Researcher: A phenylalanine on a helix, beside a beta strand, marks the site on this target, a polyketide cyclase from Devosiaceae. The binder is a 79-residue minibinder.

The target, possibly one domain of the full protein: MLPTLPHHAPDRPRPSLTRSSFLLERDFPAPAAIVFAAWSSPACKARWFSIESQHRCLDFRVGGREFLYGRSSCGRRFTYEAVYREIVPDTRIVFSYDIRIEGRHGSSSLASLEISPRGEACAIRYCEQGIFLDGLDSPRGRFNGATLRLARLDGLFREKIT

The starting binder: MRVTAFLDEDDPRILRVSFEPTEDGSVRAIFERDAFTEDDDDNPDATFEVVLSRPVDGREYRLRVTATRGGDVSVEQLN

Predicted starting complex, target first:
């Protein structure tokens, strides 16, 4: 007697792995310590990093975690989970993060931020390297998200009136 | 801002897009990814918007970059 298994054809992508990386370099009209605080302070980070998503928590320390829950532009639920790997105050942050789409692992990335003082301003180098699984997440989505978030951050510094 | 994009000559599975400053020297980006490998009727996978601020005056440029399966690149300023 043969076991009968239902022949299901769930809508699933074929297994795949693609790679992507990007580097962003830009100046900010704010001192290095202020730009660093925009990453390290939960209240500050929420203003530019997760405007359209709830920021669930940020434990900003080596080994600390960051969680964010939201929806993509097409309405699918996603989660962002990061682990901080290295922190040098006012200078460098290294973290890794995973994106899950509707509960499935879509991508994993390693990210780095370097901040260099430029008098009353600073310059940054922000880099990501990622792997993208089964077509669930998009390399251009990570790039676009980063460029849009950094532009939001720049806008916050330009809106400050003292 | 100068934008260039092409498929890598050594590995044409790789799309590279470079965003280079022209005179102000303050914003640069490089984006690399695996190129298109799926069916012909797909929407453009390399279409995305970039927001860049010019440091000299803080003016924002909103750019739409589109790369086609044939390796053509277009850049459209949205503002």
């Amino acid at each position: 007697m043969l076991p009968t298994l239902p022949h299901h054809a769930p809508d699933r992508p074929r297994p795949s792995l693609t790679r992507s990386s990007f580097l962003l370099e830009r100046d900010f009209p704010a001192p290095a310590a202020i730009v660093f605080a925009a990453w390290s302070s939960p209240a500050c980070k929420a203003r530019w990093f997760s405007i359209e998503s709830q920021h669930r928590c940020l434990d900003f320390r080596v080994g600390g975690r960051e969680f964010l829950y939201g929806r993509s532009s097409c309405g699918r639920r996603f989660t962002y989970e990061a682990v901080y790997r290295e922190i040098v105050p006012d200078t460098r942050i290294v973290f890794s993060y995973d994106i899950r789409i509707e509960g499935r692992h879509g991508s994993s990335s390693l990210a780095s931020l370097e901040i260099s003082p430029r008098g009353e301003a600073c310059a940054i180098r922000y880099c990501e390297q990622g792997i993208f699984l089964d077509g669930l997440d998009s390399p251009r989505g990570r790039f676009n998200g980063a460029t849009l978030r950094l532009a939001r951050l720049d806008g916050l510094f330009r809106e400050k009136i003292t | 801002m100068r934008v260039t994009a092409f498929l890598d000559e050594d590995d044409p599975r790789i799309l590279r897009v470079s965003f280079e400053p022209t005179e102000d020297g303050s914003v640069r980006a490089i984006f690399e990814r695996d190129a298109f490998t799926e069916d012909d009727d797909d929407n453009p996978d390399a279409t995305f918007e970039v927001v860049l601020s010019r440091p000299v005056d803080g003016r924002e440029y909103r750019l739409r970059v589109t790369a086609t399966r044939g390796g053509d690149v277009s850049v459209e300023q949205l503002n």

Modeller: Every structure and binding effect we discuss is computed, not measured.

Researcher: What does E32→Y do, on the binder's third strand?

Modeller: The starting design has no reliable placement on the target, so E32 has no known partners. The variant comes out behind in the prediction. It cannot be placed either, which leaves the result unexplained.

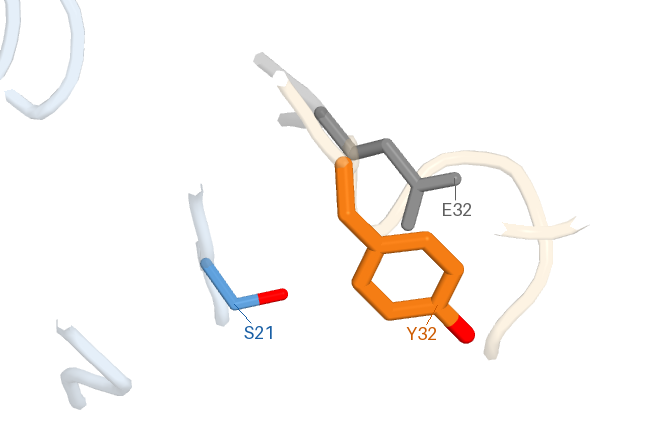
E32→Y near target S21, with the old side chain gray, the new one orange and target residues blue. Here and below, any dashes link polar atoms that lie close in one sampled model; a bond that most other predictions lack is treated as absent in the text.

Researcher: And F31→L next door?

Modeller: What F31 touches is equally uncertain at this stage. Predicted affinity is lower with leucine, and the starting design remains the current lead. The aromatic ring may matter, but there is still no dependable complex to show how.

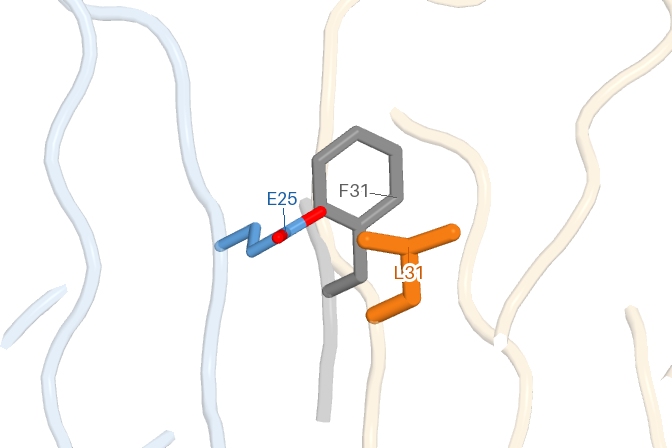
F31→L near target E25, with the two designs superimposed.

Researcher: What about R33→V, on the same strand?

Modeller: R33 also has no assignable contacts. This variant comes out far ahead in the prediction and becomes the current lead. The binder now has a defined position, with V33 against target S20 on the strand and P139 on the helix. Target R19 and R140 are nearby, so a long, positive arginine was probably a poor match here.

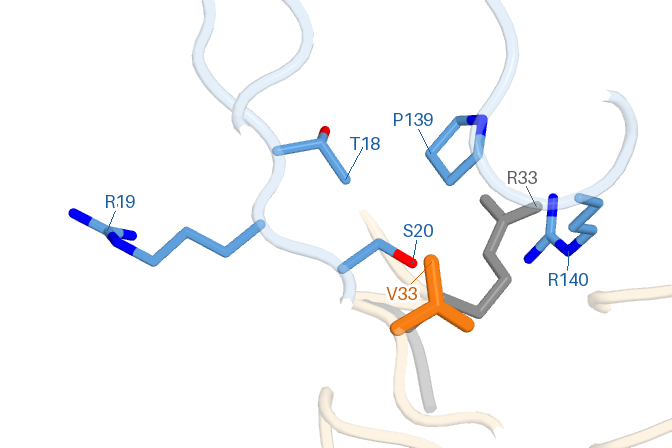
R33→V with target T18, R19, S20, P139 and R140.

Researcher: With V33 kept, how does L63→Y fare?

Modeller: L63, on the binder's fifth strand, has no consistent contact with the target. The variant is expected to be a stronger binder, and the edit carries forward. Y63 has no regular partner on the target either, so contacts don't explain the gain. An effect on the binder's own fold is possible.

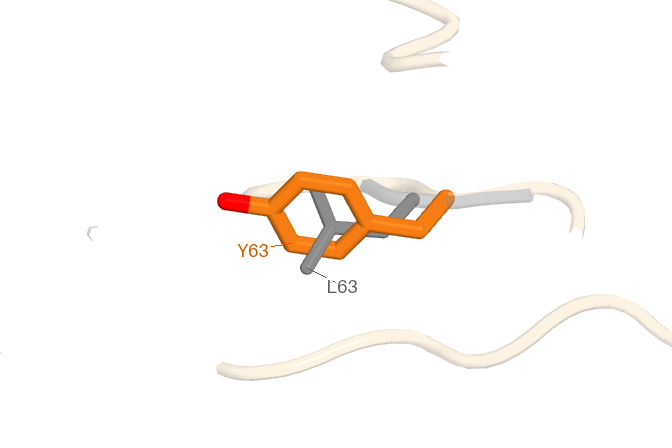
L63→Y, with no target residue close enough to draw.

Researcher: Suppose binder position 33 grows a little, with V33→L.

Modeller: Valine rests on target S20 and P139. Predicted affinity is about the same with leucine, so valine stays. L33 leans on target R140 instead, while binder S53 gains a hydrogen bond to target R26, and the backbone of binder V56 gains one to target R158. The position seems to allow more than one way of packing.

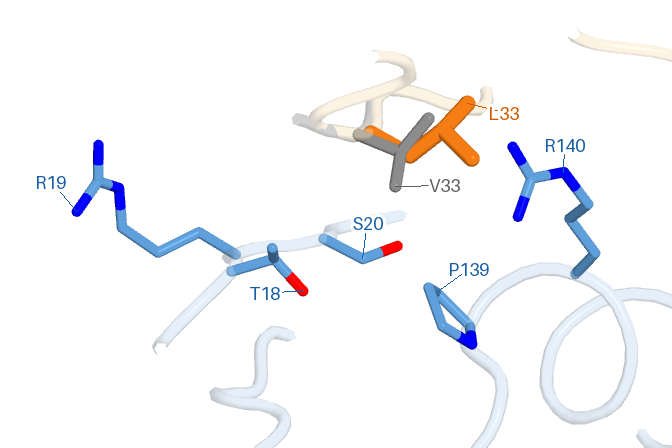
V33→L with target T18, R19, S20, P139 and R140.

Researcher: What happens with A29→I?

Modeller: A29, on the third strand, points its methyl group at target F143. The variant is less likely to bind, by the model. Isoleucine reaches target L24 as well as F143, and some contacts appear elsewhere. However, binder F31 leaves target P139, and the binder's backbone loses hydrogen bonds to target S20 and N144. A side chain that branches close to the backbone may disturb how the strand sits.

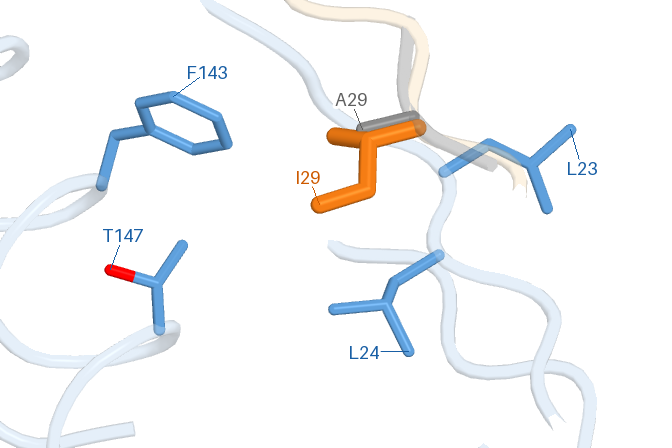
A29→I with target L23, L24, F143 and T147.

Researcher: And D39→W, in a binder loop?

Modeller: D39 only grazes target R14. The tryptophan variant is expected to be a weaker binder. W39 finds no lasting partner. Binder I30 gains contact with target L23 and binder E38 forms a salt bridge with target R140, while binder D34 loses target T18. The cause is unclear, though a large ring with nothing to bury against may suit this loop less than aspartate.

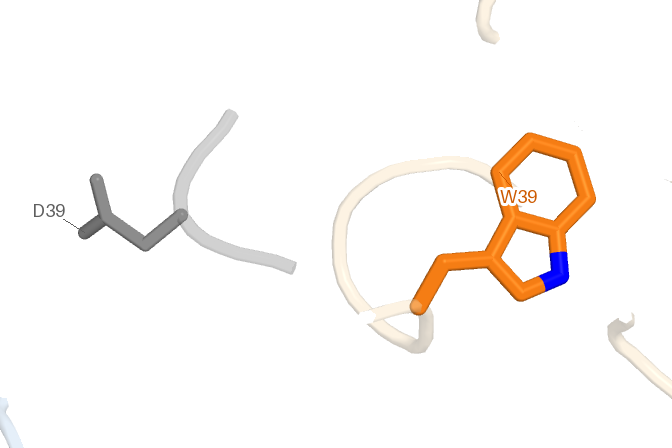
D39→W with the designs superimposed and no target residue close enough to draw.

Researcher: How about F31→D?

Modeller: In the current lead, F31 nestles among target F22, P139, R140 and F143. Predicted affinity is far lower with aspartate, and the binder can no longer be placed with confidence. The likely reason is that a small, charged group cannot replace the ring's packing and is costly to strip of water among mostly nonpolar neighbours. Leucine's earlier result also fits a preference for the ring.

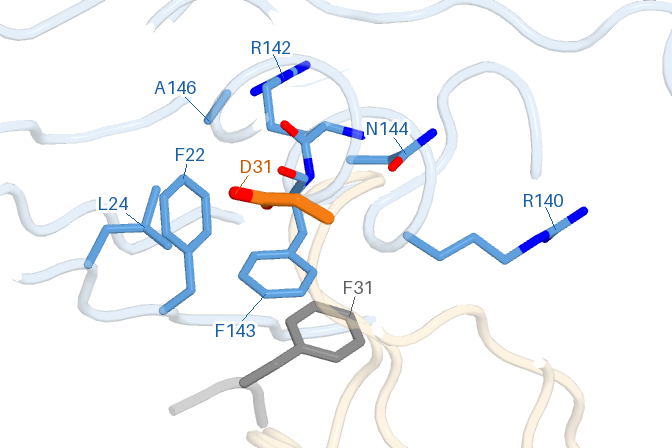
F31→D with the designs superimposed, showing target F22, L24, R140, R142, F143, N144 and A146.

Researcher: Back at binder position 29, what does A29→V give?

Modeller: Alanine's partner is target F143. Valine comes out behind in the prediction. Like isoleucine, it adds target L24, and binder F31 loses target P139. New contacts from the binder's fourth strand to target R26, D27 and R158 apparently don't compensate. Valine and isoleucine both branch at the beta carbon, but either shape or size could be responsible.

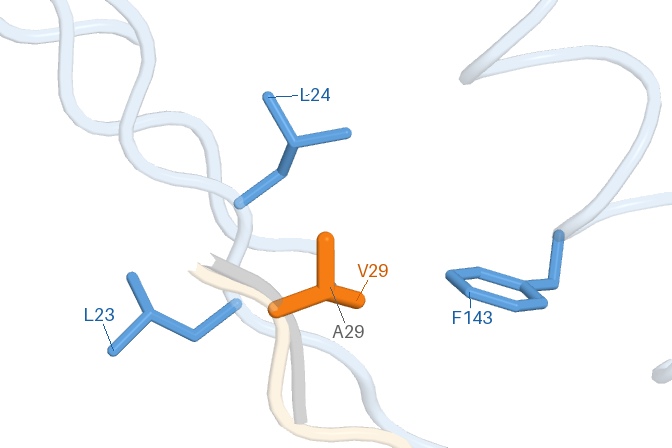
A29→V with target L23, L24 and F143.

Researcher: And A29→M?

Modeller: This replaces the same small contact with target F143. The prediction is essentially level, and alanine is retained. Methionine spreads across target F22, L24, F143 and T147, although binder F19 loses target F143 and binder F31 loses target P139 and R140. So neither size nor the lost P139 contact alone explains the other two results. Beta branching is the likelier problem, which a flexible, unbranched chain avoids.

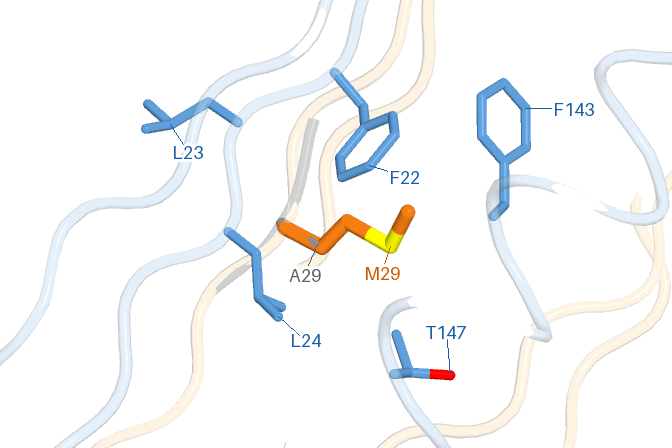
A29→M with target F22, L23, L24, F143 and T147.

Researcher: What does I30→M change?

Modeller: I30, on the third strand, makes a backbone-to-backbone hydrogen bond with target L23. By the model, the variant is about as likely to bind, so the current lead stands. Methionine keeps that bond and adds packing against L23, and the binder gains hydrogen bonds to target R26 and R158. The backbone pairing probably matters more than these additions.

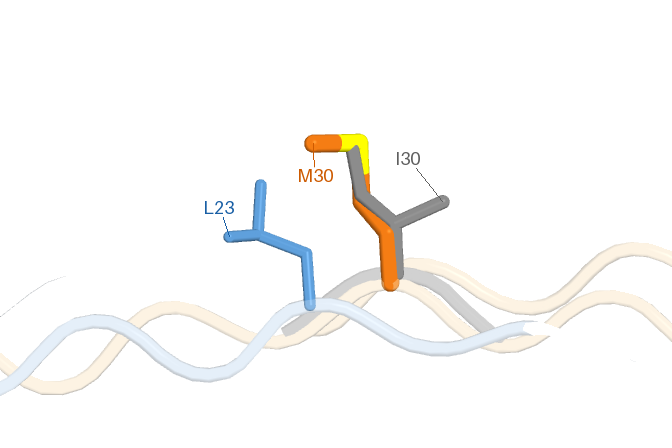
I30→M beside target L23.

Researcher: And I30→P at the same spot?

Modeller: Isoleucine's contact is again that backbone bond to target L23. With proline, the design is expected to be a much weaker binder, and it has no trustworthy position on the target. Proline lacks an amide hydrogen and fits poorly within a beta strand, so it probably breaks the pairing that isoleucine and methionine both allow.

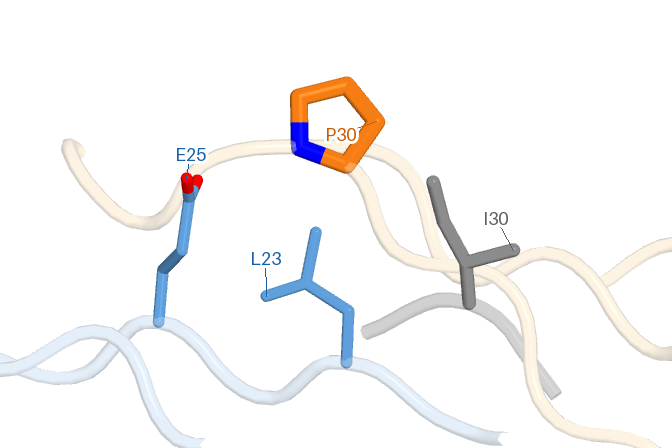
I30→P near target L23 and E25, with the designs superimposed.

Researcher: On the binder's fourth strand, what about V56→A?

Modeller: V56 just brushes target R158. Predicted affinity hardly moves, and the edit is not kept. Alanine makes the same glancing contact, which suggests that this side chain contributes little to the interface.

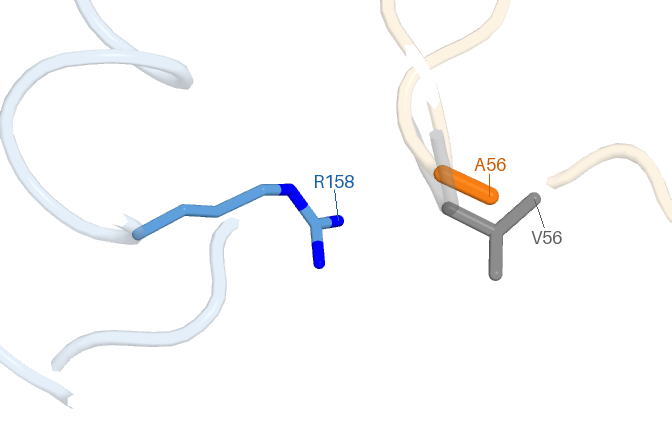
V56→A beside target R158.

Researcher: How does S26→Y compare?

Modeller: S26, in a binder loop, lies against target D27, and their backbones share a hydrogen bond. The two designs come out roughly even in the prediction, so serine stays. Tyrosine preserves the bond but loses the packing. The backbone seems to do the useful work here too.

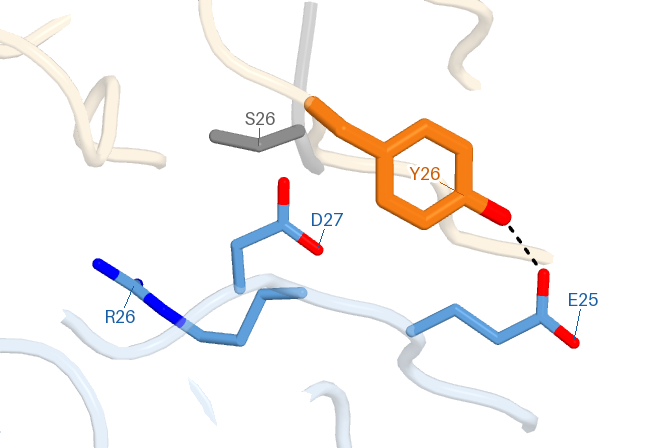
S26→Y with target E25, R26 and D27.

Researcher: What about R54→V?

Modeller: R54, on the fourth strand, has no persistent partner on the target. The variant is far more likely to bind, by the model, and becomes the current lead. V54 meets target F143, and the binder shifts. Binder L52 also reaches F143, binder V50 meets target R140, and binder S26 gains a hydrogen bond to the backbone of target D27. In exchange, binder F31 and F48 leave R140, and binder D34 leaves target T18. A compact, nonpolar side chain probably lets this strand settle around F143 as arginine could not.

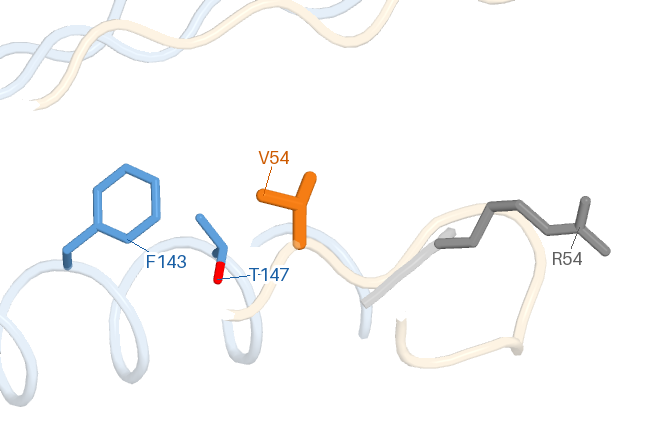
R54→V with target F143 and T147, with the designs superimposed.

Researcher: With V54 in place, what does V33→E do?

Modeller: V33 still sits against target S20 and P139. Predicted affinity is much the same, and valine remains. Glutamate touches both of those residues, so the position need not be hydrophobic. Since leucine is tolerated too, the earlier gain probably owes more to removing arginine than to adding valine in particular.

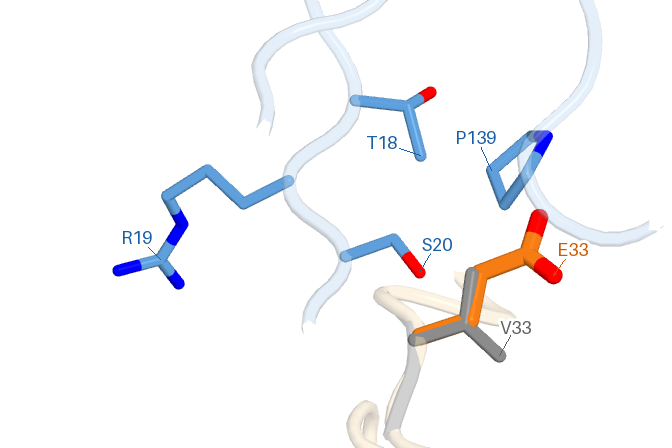
V33→E with target T18, R19, S20 and P139.

Researcher: And V50→D?

Modeller: V50, on the fourth strand, rests against target R140. The variant is expected to bind about as well as the current lead, which stays. Aspartate keeps the packing and adds a salt bridge to R140. The cost of taking water away from the charges may cancel their attraction.

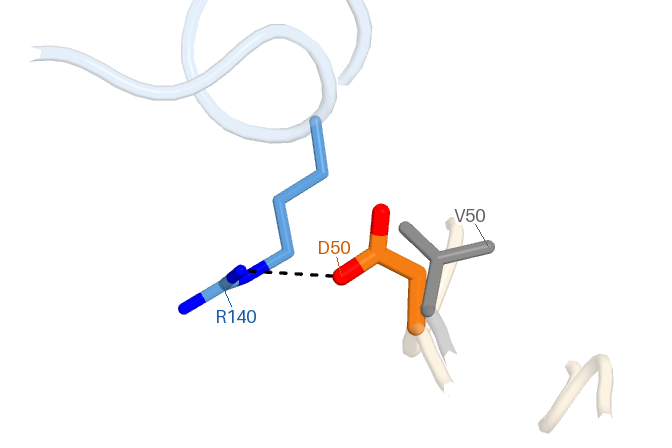
V50→D beside target R140.

Researcher: Which design ranks highest overall?

Modeller: The one carrying R33→V + L63→Y + R54→V. It comes out far ahead of the start in the prediction, with a confidently modelled interface.

Its sequence: MRVTAFLDEDDPRILRVSFEPTEDGSVRAIFEVDAFTEDDDDNPDATFEVVLSVPVDGREYRYRVTATRGGDVSVEQLN

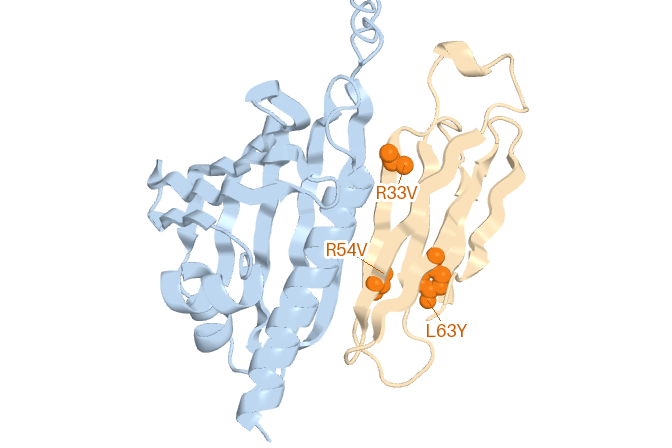
The whole final complex, with the target pale blue, the binder pale orange and the side chains from R33→V + L63→Y + R54→V as orange spheres.

Researcher: So what does this target want from a binder?

Modeller: The predictions favor a strand that pairs with the target's own. Binder R28, I30, E32 and D34 bond backbone to backbone with target E25, L23, S21 and R19 respectively, and D34 adds a salt bridge to R19. They also favor nonpolar cover for target F143, supplied by binder F19, A29, F31, L52 and V54. Further along that helix, the backbones of binder V51 and S53 hydrogen-bond to target N144.

On the binder, the predicted preferences are phenylalanine at 31, a compact hydrophobic residue at 54, and alanine or flexible methionine at 29. Position 33 accepts valine, leucine or glutamate, and tyrosine is favored at 63 for reasons the contacts don't show. The predictions count against arginine at 33 or 54, proline at 30, beta branching at 29, and leucine or aspartate at 31, as well as tyrosine at 32 and tryptophan at 39. Extra contacts, even a salt bridge, do not by themselves raise predicted affinity.